A lone histidine, the only aromatic residue in the site, sat in a loop among alanine-rich helices on the target, a PilT domain-containing protein from Chromatiaceae. The binder was an antibody Fv. The structures and effects described here were all predicted by models, and none was tested at the bench.

Target: MNPPLKTLFDISVLVDALTNAEHPAPESSAALTLAATGHITGYVCAATIESLHDLLARTHGYPGASAKLSALRAMLEIAPVDAEVIDSAMGLGWRYFDDALIHECARVNGLDRVISLNAPDFDAATLPVLAPGELLRQVQAAAA

Starting Fv: VH: QVQLQESGPGLVKPSETLSLTCTVSGYSINDKSILNWIRQPFGKGLEWMGYIFGGGFTEFNPSLKNRVTISRDTSKNQFSLKLSSVTAADTAVYYCARGEAKKPEYYWGQGTTVTVSS VL: DIQMTQSPSSLSASVGDRVTITCRASQDIYSLLNWYQQKPGKAPKLLIYYASSLASGVPSRFSGSGSGTDYTFTISSLQPEDIATYFCQQYYSLPLTFGGGTKLEIK

Predicted starting complex, target first:
């Protein structure tokens, strides 16, 4: 019996999921539903929370951003960012530090994969980096 | 054992606001609770009206537009529905339902009939 | 909105029969689908979640299968207490939507 795999959600997926309630088939929202229903163990990097609040507050005001973050906190665990995560991310020497930080946050905290709308930008990744549709297909196949 | 019970007036006049309360027992409403209202017009299918989740995050069916408000009162272990500007089309059986983040279980009330009539 | 087309709308079967009900979604829902049982005057009861996972306390004669747009609910050996309306519900995207239901009766 395998426990649900631990998946780190980057900001691109979270913004897409939190603003697309009326979109006919938002795969980002469905990926978050997998975490909300326990089919995966979902994580968000601690460093991502501040950026996400800022983005949401610009479009929904402070009360709206707080409500969405509260819902997110009920669904996802926090992956901490300490000196080891930061030092490890800096050591990768990747062109985009934010991508290195997300990847190393997942790896150092023992998570299994990253989900991102920008998966091709993680070209030197040592963990799987999936688009939302790929995650949905993998979780469905594993349950069969 | 988790139980949900809908309560409120069974008859509402057109153009007024329909107001229902769901009382929960055997479970304490918290920030992981997903608290829904669903209705079923007679002879028709079930229609999801919306939910309240987390610390107050709400989503509503676009078909109901700005007519729906859902709120909760954790001190009374209750959550409520308001539907404004009702018409005969809003005559239905109304259900409350509770889920919880990361768990599959969903518990529904028995439903309460609301008739919109002069 | 994702439309859920359920068939048949009604079904009559004998005790011991295998019963099959289908739901078709208007687009891929990635197995994010529930099956409910509702007896007259009673609250709906969750039987199956994630298309094929049995809810706690639900008898093993109930099962679900399918993927993509086509999903099937099965009762392997119909019992008298299974008289109910059965319906599917997708939770891939909001608004949550339901199949039209199948009224199951015993011959």
């Amino acid at each position: 019996m395998n426990p649900p795999l631990k998946t780190l959600f980057d900001i691109s997926v979270l913004v897409d999921a939190l603003t697309n309630a009326e979109h006919p088939a938002p795969e980002s929202s469905a990926a978050l539903t997998l975490a909300a229903t326990g089919h995966i163990t979902g994580y968000v990097c601690a460093a991502t929370i501040e950026s996400l609040h800022d983005l949401l507050a610009r479009t929904h005001g402070y009360p709206g951003a707080s409500a969405k973050l509260s819902a997110l906190r009920a669904m996802l665990e926090i992956a901490p960012v300490d000196a080891e995560v930061i030092d490890s991310a800096m050591g990768l020497g990747w062109r985009y530090f934010d991508d290195a930080l997300i990847h190393e946050c997942a790896r150092v905290n023992g998570l299994d994969r990253v989900i991102s709308l920008n998966a091709p930008d993680f070209d030197a990744a040592t963990l799987p980096v999936l688009a939302p549709g790929e995650l949905l297909r993998q979780v469905q196949a594993a349950a069969a | 054992q988790v139980q949900l019970q809908e309560s409120g007036p069974g008859l509402v006049k057109p153009s007024e606001t329909l107001s229902l309360t769901c009382t929960v027992s055997g479970y304490s409403i918290n920030d992981k609770s997903i608290l829904n209202w669903i209705r079923q017009p007679f002879g028709k299918g079930l229609e999801w009206m919306g939910y309240i989740f987390g610390g107050g995050f709400t989503e509503f069916n676009p078909s109901l537009k700005n007519r729906v408000t859902i709120s909760r009162d954790t001190s009374k272990n209750q959550f409520s529905l308001k539907l404004s500007s009702v018409t005969a089309a809003d005559t239905a059986v109304y259900y409350c339902a509770r889920g919880e983040a990361k768990k599959p279980e969903y518990y529904w009330g028995q439903g309460t009939t609301v008739t919109v009539s002069s | 909105d994702i439309q859920m087309t359920q068939s048949p709308s009604s079904l009559s079967a004998s005790v011991g029969d295998r019963v099959t009900i289908t739901c078709r979604a208007s687009q891929d829902i990635y197995s994010l689908l529930n099956w409910y049982q509702q007896k007259p005057g009673k609250a709906p009861k969750l039987l199956i979640y994630y298309a094929s996972s049995l809810a706690s306390g639900v008898p093993s004669r109930f099962s679900g299968s399918g993927s993509g747009t086509d999903y099937t609910f099965t009762i392997s050996s119909l019992q008298p207490e299974d008289i109910a309306t059965y319906f599917c519900q997708q939770y891939y995207s909001l608004p949550l939507t339901f199949g039209g239901g199948t009224k199951l009766e015993i011959k």

Numbering is sequential along each chain. Binder residues are marked HC (heavy chain) or LC (light chain), and unmarked residues are the target's. The starting Fv was the first running best.

The first step computed LC Y30H with LC Y49V against the running best, and the outcome was negative for binding. In CDR-L1, histidine kept the tyrosine's contact with L136 but lost its hydrogen bond to E27. The framework valine only grazed H39, where tyrosine had rested. Both shorter side chains probably lacked reach, and the pair was dropped.

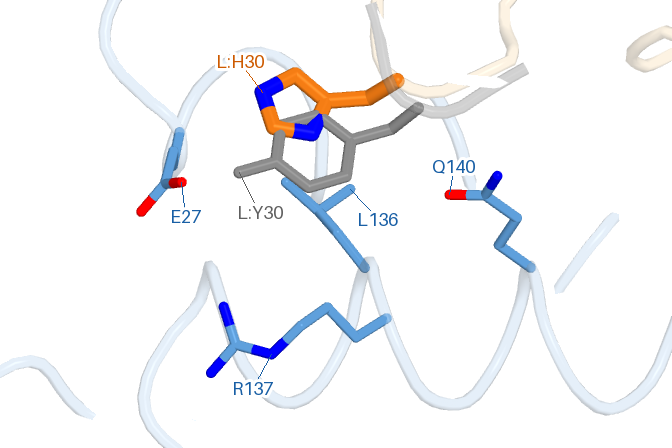
LC Y30H near E27, L136, R137 and Q140, with the old side chain gray, the new one orange and target residues blue. Each close-up shows one of several predicted models, with close polar atoms joined by dashes; only those that persist from model to model count as bonds in the text.

As a result of LC L32M, predicted affinity was gained. This CDR-L1 leucine had touched only A30, while methionine also reached T33 and L34, although LC Y50 lost contact with L34. A longer, flexible nonpolar chain seemed to suit this helix face. The edit joined the running best.

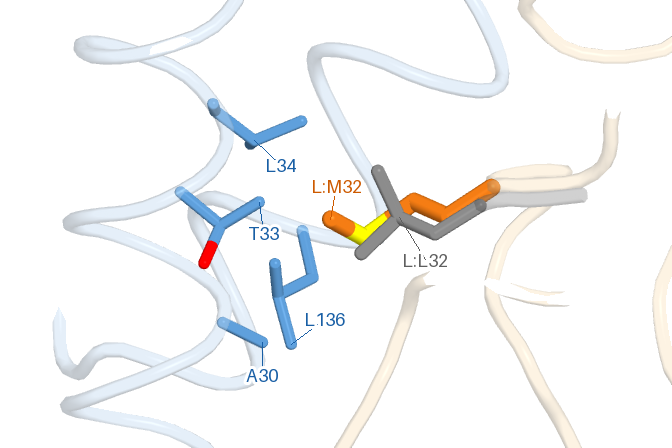
LC L32M with A30, T33, L34 and L136.

With HC D31Y and HC F57P applied, modelled binding was greatly reduced. The CDR-H1 tyrosine added packing against R73 and A74. In CDR-H2, proline traded the phenylalanine's K68 contact for S70, and HC G55 lost its backbone hydrogen bond to S70. Proline may have strained the loop, but its effect was not isolated. Neither edit was kept.

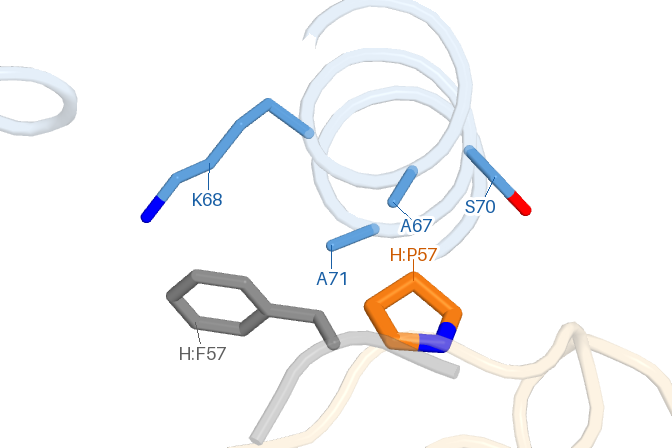
HC F57P with A67, K68, S70 and A71.

Next to the running best, the variant with HC F53W and HC K102R was predicted to bind better. The CDR-H2 tryptophan covered A71, A74 and M75, as phenylalanine had. In CDR-H3, arginine retained lysine's salt bridge to E77 and backbone bond to A36, adding hydrogen bonds to the backbone of A74, M75 and L76. Its guanidinium group can serve several acceptors at once, though either edit could have supplied the gain. Both were carried forward.

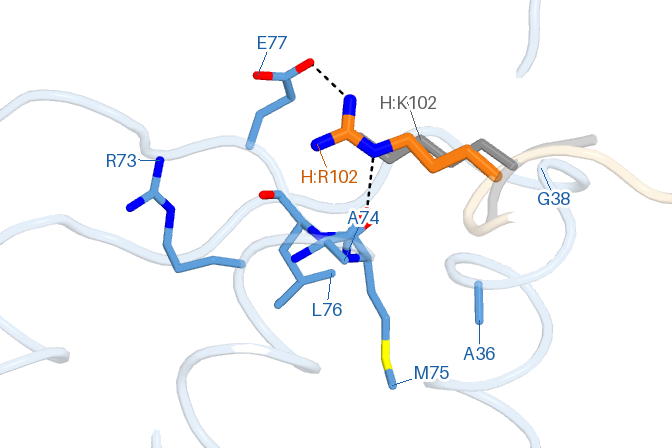
HC K102R with A36 and the stretch from R73 to E77.

On the next prediction, HC R102S with LC S93Y would make binding much weaker. Serine kept only the backbone bond to A36, giving up the salt bridge and everything else along A74 to E77. The CDR-L3 tyrosine gained packing against P26, which apparently could not compensate. The running best stood.

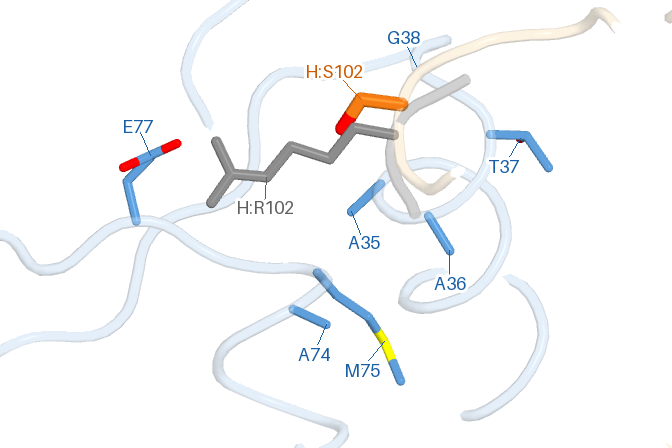
HC R102S with A36, A74, M75 and E77.

LC Y91H with LC Y92V was computed next, and the outcome was strongly negative for binding. These CDR-L3 tyrosines had supplied contacts with T37, P26 and A30 and a hydrogen bond to H39. Histidine merely brushed T33 and T37, and valine held only A30. LC S31 also lost part of its hold on Q140. The smaller residues likely left this patch underfilled, and both were discarded.

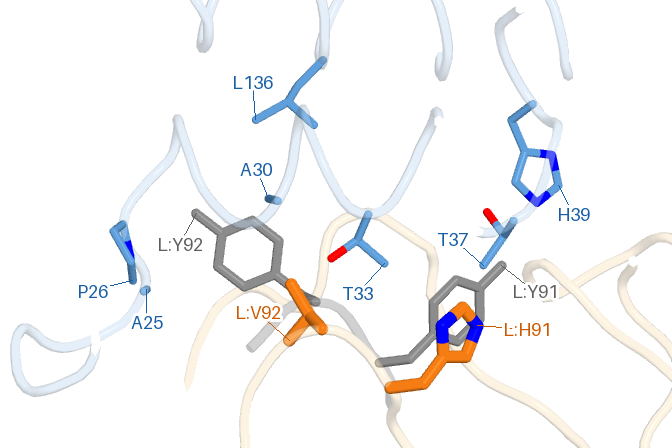
LC Y92V and LC Y91H with P26, A30, T33, T37 and H39.

As a result of LC S31P and LC Y50D, much predicted affinity was lost. The CDR-L1 serine had hydrogen-bonded to Q140, and the CDR-L2 tyrosine had spanned L34, H39, V139, Q140 and A143. The variant could not be placed reliably, so its contacts were unknown. Proline lacks serine's hydrogen-bond donors, and aspartate is a poor match for a largely nonpolar patch, so either could have been responsible. Neither was retained.

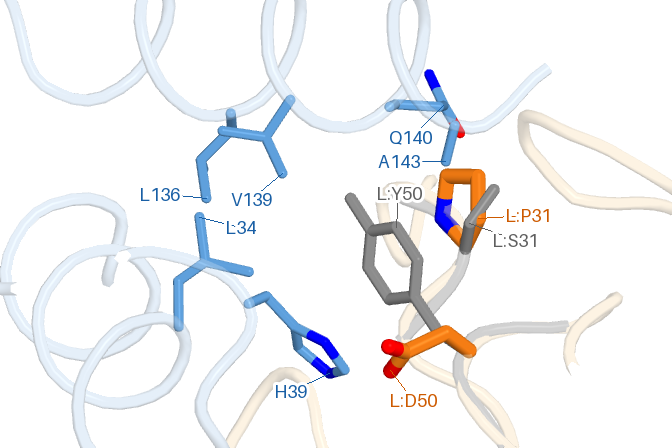
LC Y50D and LC S31P, laid onto the earlier design's pose, with L34, H39, V139, Q140 and A143.

With HC G56I and HC K103Q applied, expected binding was sharply reduced. The CDR-H2 isoleucine met A67, which glycine had only skimmed, while HC F57 lost that contact. In CDR-H3, glutamine stayed as loosely placed near A36 and T37 as lysine had been. These small shifts did not explain the size of the drop. The pair was set aside.

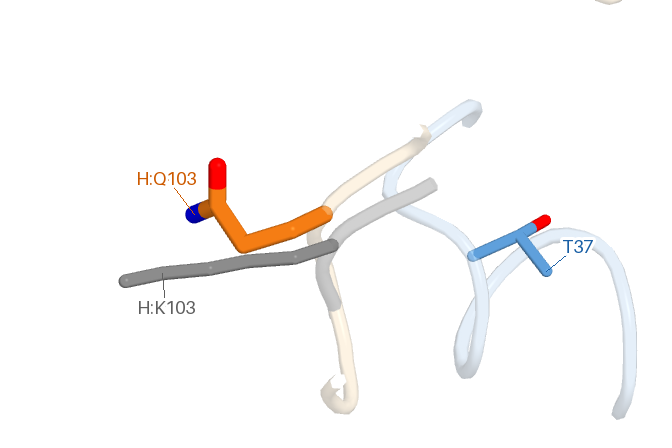
HC K103Q beside T37.

Next to the running best, the LC Y92N variant bound far worse in the model. Tyrosine had lain against P26 and A30, whereas asparagine hardly reached A30 and T33. HC R102 also lost two hydrogen bonds to the target backbone. In line with the earlier valine variant, this single edit suggested a need for a broad ring here. Tyrosine stayed.

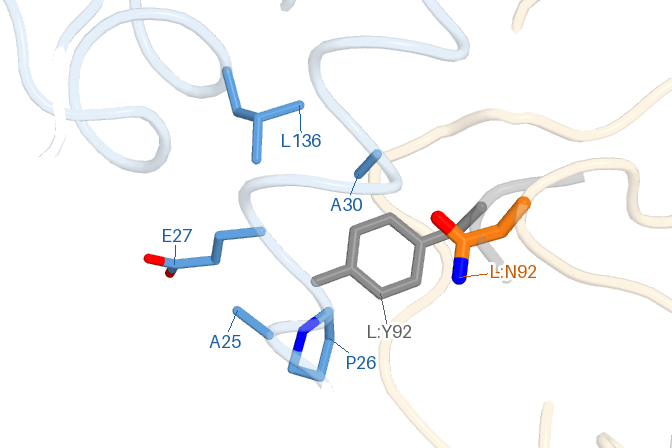
LC Y92N with P26, E27 and A30.

On the following prediction, HC E100R with HC R102K would make binding much weaker. At HC position 100, either residue made only glancing contact with A36. Lysine preserved the E77 salt bridge and the A36 bond but lost arginine's other hydrogen bonds, and HC W53 slipped off A71 and A74. The salt bridge was evidently not enough, and the charge reversal in CDR-H3 may also have hurt. Both edits were dropped.

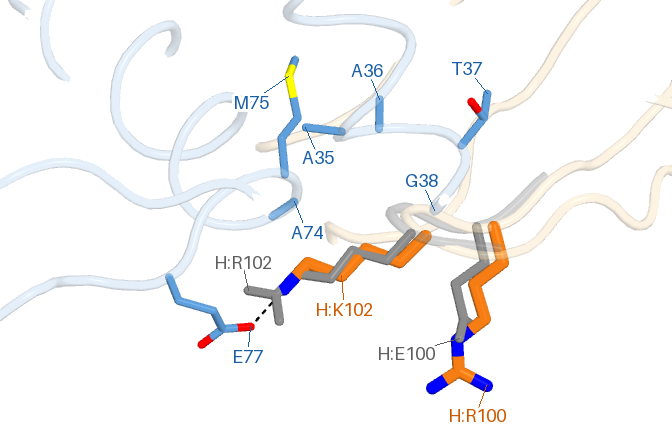
HC R102K and HC E100R with A36, A74, M75 and E77.

HC A101V with HC R102H was computed against the running best, and the outcome was negative for binding. Valine shifted this CDR-H3 contact from A74 to A36 and M75. Histidine kept the A36 bond and hydrogen-bonded to the backbone of A35 and M75, but formed no salt bridge. Being shorter and mostly neutral, it probably replaced arginine only in part. The running best was unchanged.

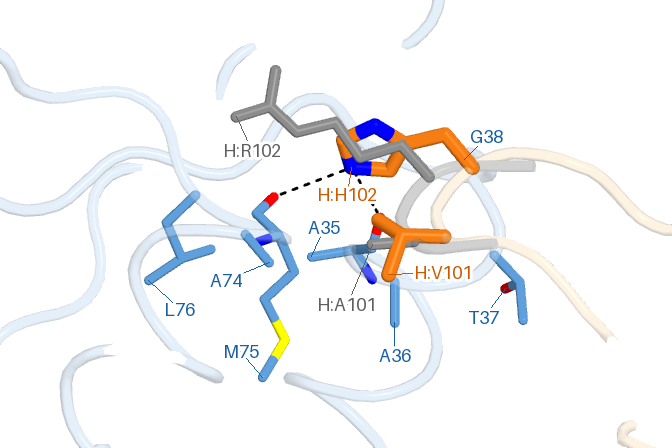
HC R102H and HC A101V with A35, A36, A74 and M75.

As a result of HC D31P and HC Y106E, predicted affinity was gained. The CDR-H1 proline only grazed S70 and A74, like the aspartate, and neither residue at HC position 106 in CDR-H3 touched the target steadily. HC R102 picked up G38 but lost its hydrogen bonds to A74, M75 and L76, so those were apparently dispensable. The contacts did not account for the gain, which may have involved loop shape. Both edits entered the running best.

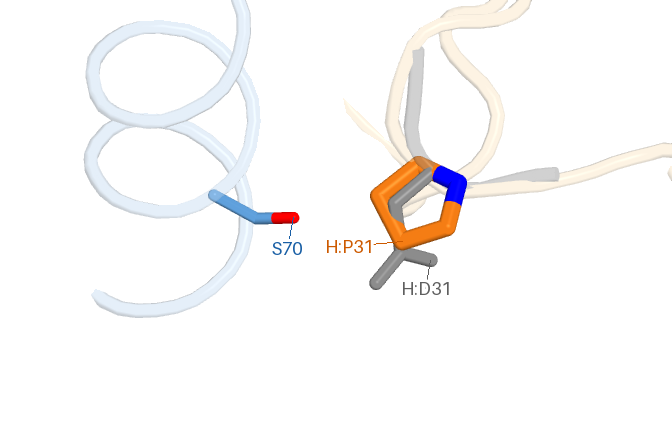
HC D31P beside S70.

With LC Y30L and LC M32S applied, modelled binding was severely reduced. No dependable bound arrangement emerged. Leucine could not supply the tyrosine's hydrogen bond to E27, and serine was presumably too small to cover A30, T33 and L34 as methionine had. Their separate costs were unknown, and neither was kept.

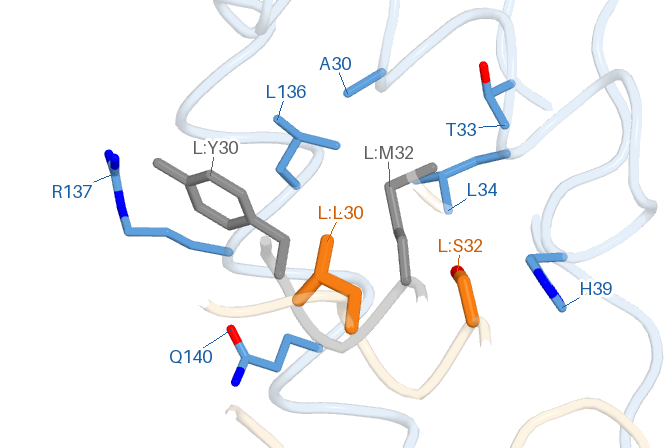
LC Y30L and LC M32S with A30, T33, L34, L136 and R137.

Next to the running best, the HC G55T variant was predicted to bind far worse. Threonine pressed against S70, which glycine had only approached, but HC F57 lost A67, HC A101 lost A74 and HC R102 lost G38. A side chain here may have nudged the heavy chain out of position or disfavored the CDR-H2 turn. Glycine stayed.

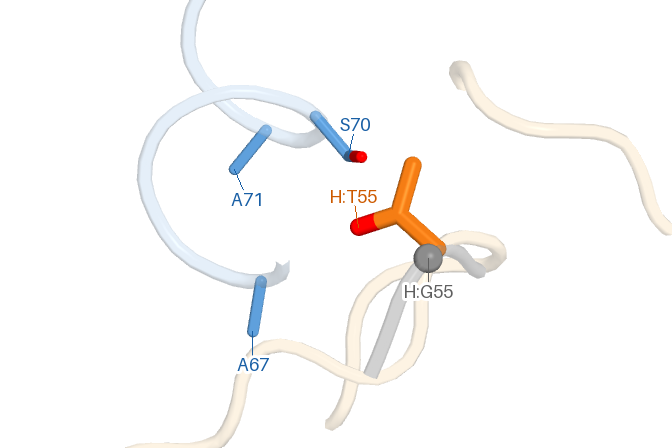
HC G55T with A67, S70 and A71.

On the next prediction, HC G55R with LC Y50F would make binding weaker. Arginine, like threonine, settled against S70. Phenylalanine preserved all the tyrosine's packing but, lacking the hydroxyl, lost the hydrogen bond to the Q140 backbone. Either change could have carried the cost, and the pair was discarded.

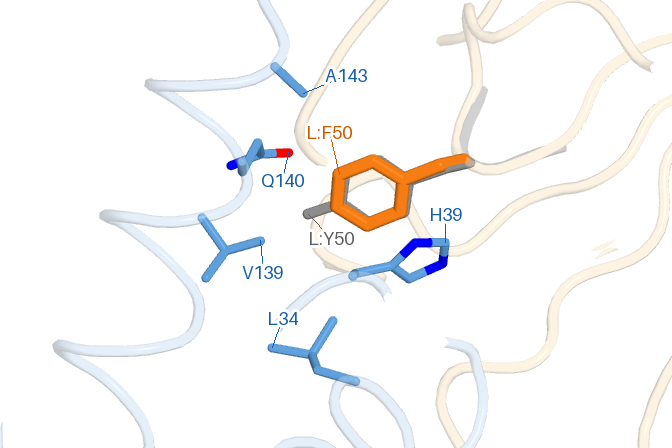
LC Y50F with L34, H39, V139, Q140 and A143.

HC K32W with HC G55Y was then computed, and the outcome was strongly negative for binding. The CDR-H1 lysine had rested on A74, with the glycine close to A67 and S70. The variant's position on the target was too uncertain to assign contacts, though two large rings might have crowded this helix. Neither edit was adopted.

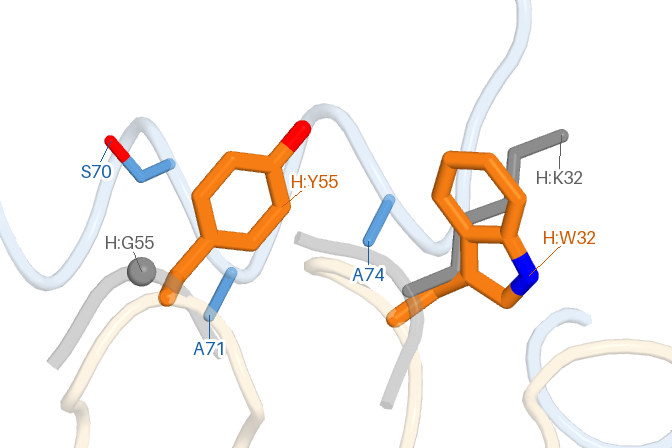
HC G55Y and HC K32W with S70, A71 and A74.

The best design overall carried LC L32M, HC F53W, HC K102R, HC D31P and HC Y106E. It was predicted to bind far better than the start, with a confidently modelled interface.

Final Fv: VH: QVQLQESGPGLVKPSETLSLTCTVSGYSINPKSILNWIRQPFGKGLEWMGYIWGGGFTEFNPSLKNRVTISRDTSKNQFSLKLSSVTAADTAVYYCARGEARKPEEYWGQGTTVTVSS VL: DIQMTQSPSSLSASVGDRVTITCRASQDIYSMLNWYQQKPGKAPKLLIYYASSLASGVPSRFSGSGSGTDYTFTISSLQPEDIATYFCQQYYSLPLTFGGGTKLEIK

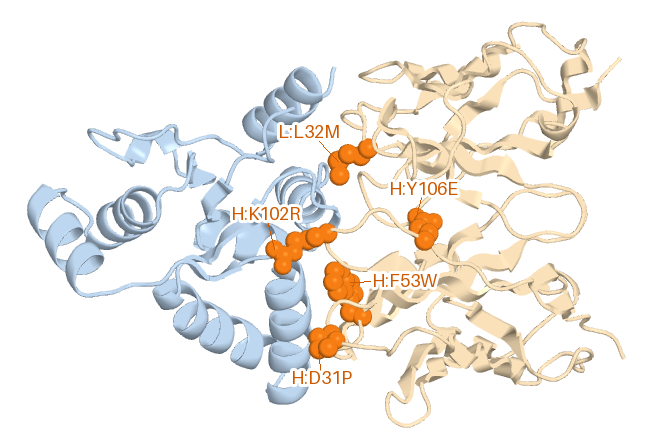
The whole final complex, with the target pale blue, the binder pale orange and side chains that differ from the start as orange spheres.

For this target, the predictions favored broad side chains laid over small helical residues, with polar anchors nearby. On the light chain, single edits supported methionine at LC 32 across A30, T33 and L34, and tyrosine at LC 92 over P26 and A30. Paired edits pointed, less directly, to tyrosines at LC 30, 50 and 91, hydrogen-bonding to E27, Q140 and H39 respectively, along with LC Y49 against H39 and LC S31 bonding to Q140.

On the heavy chain, the favored design placed aromatic rings at HC 53 and 57 along the helix from A67 to M75, and a long, positively charged arginine at HC 102, paired with E77 while its backbone bonded to A36. The predictions argued against shrinking the interface aromatics, removing that charge, or replacing glycine at HC 55, where every variant tried fared worse despite any added contact.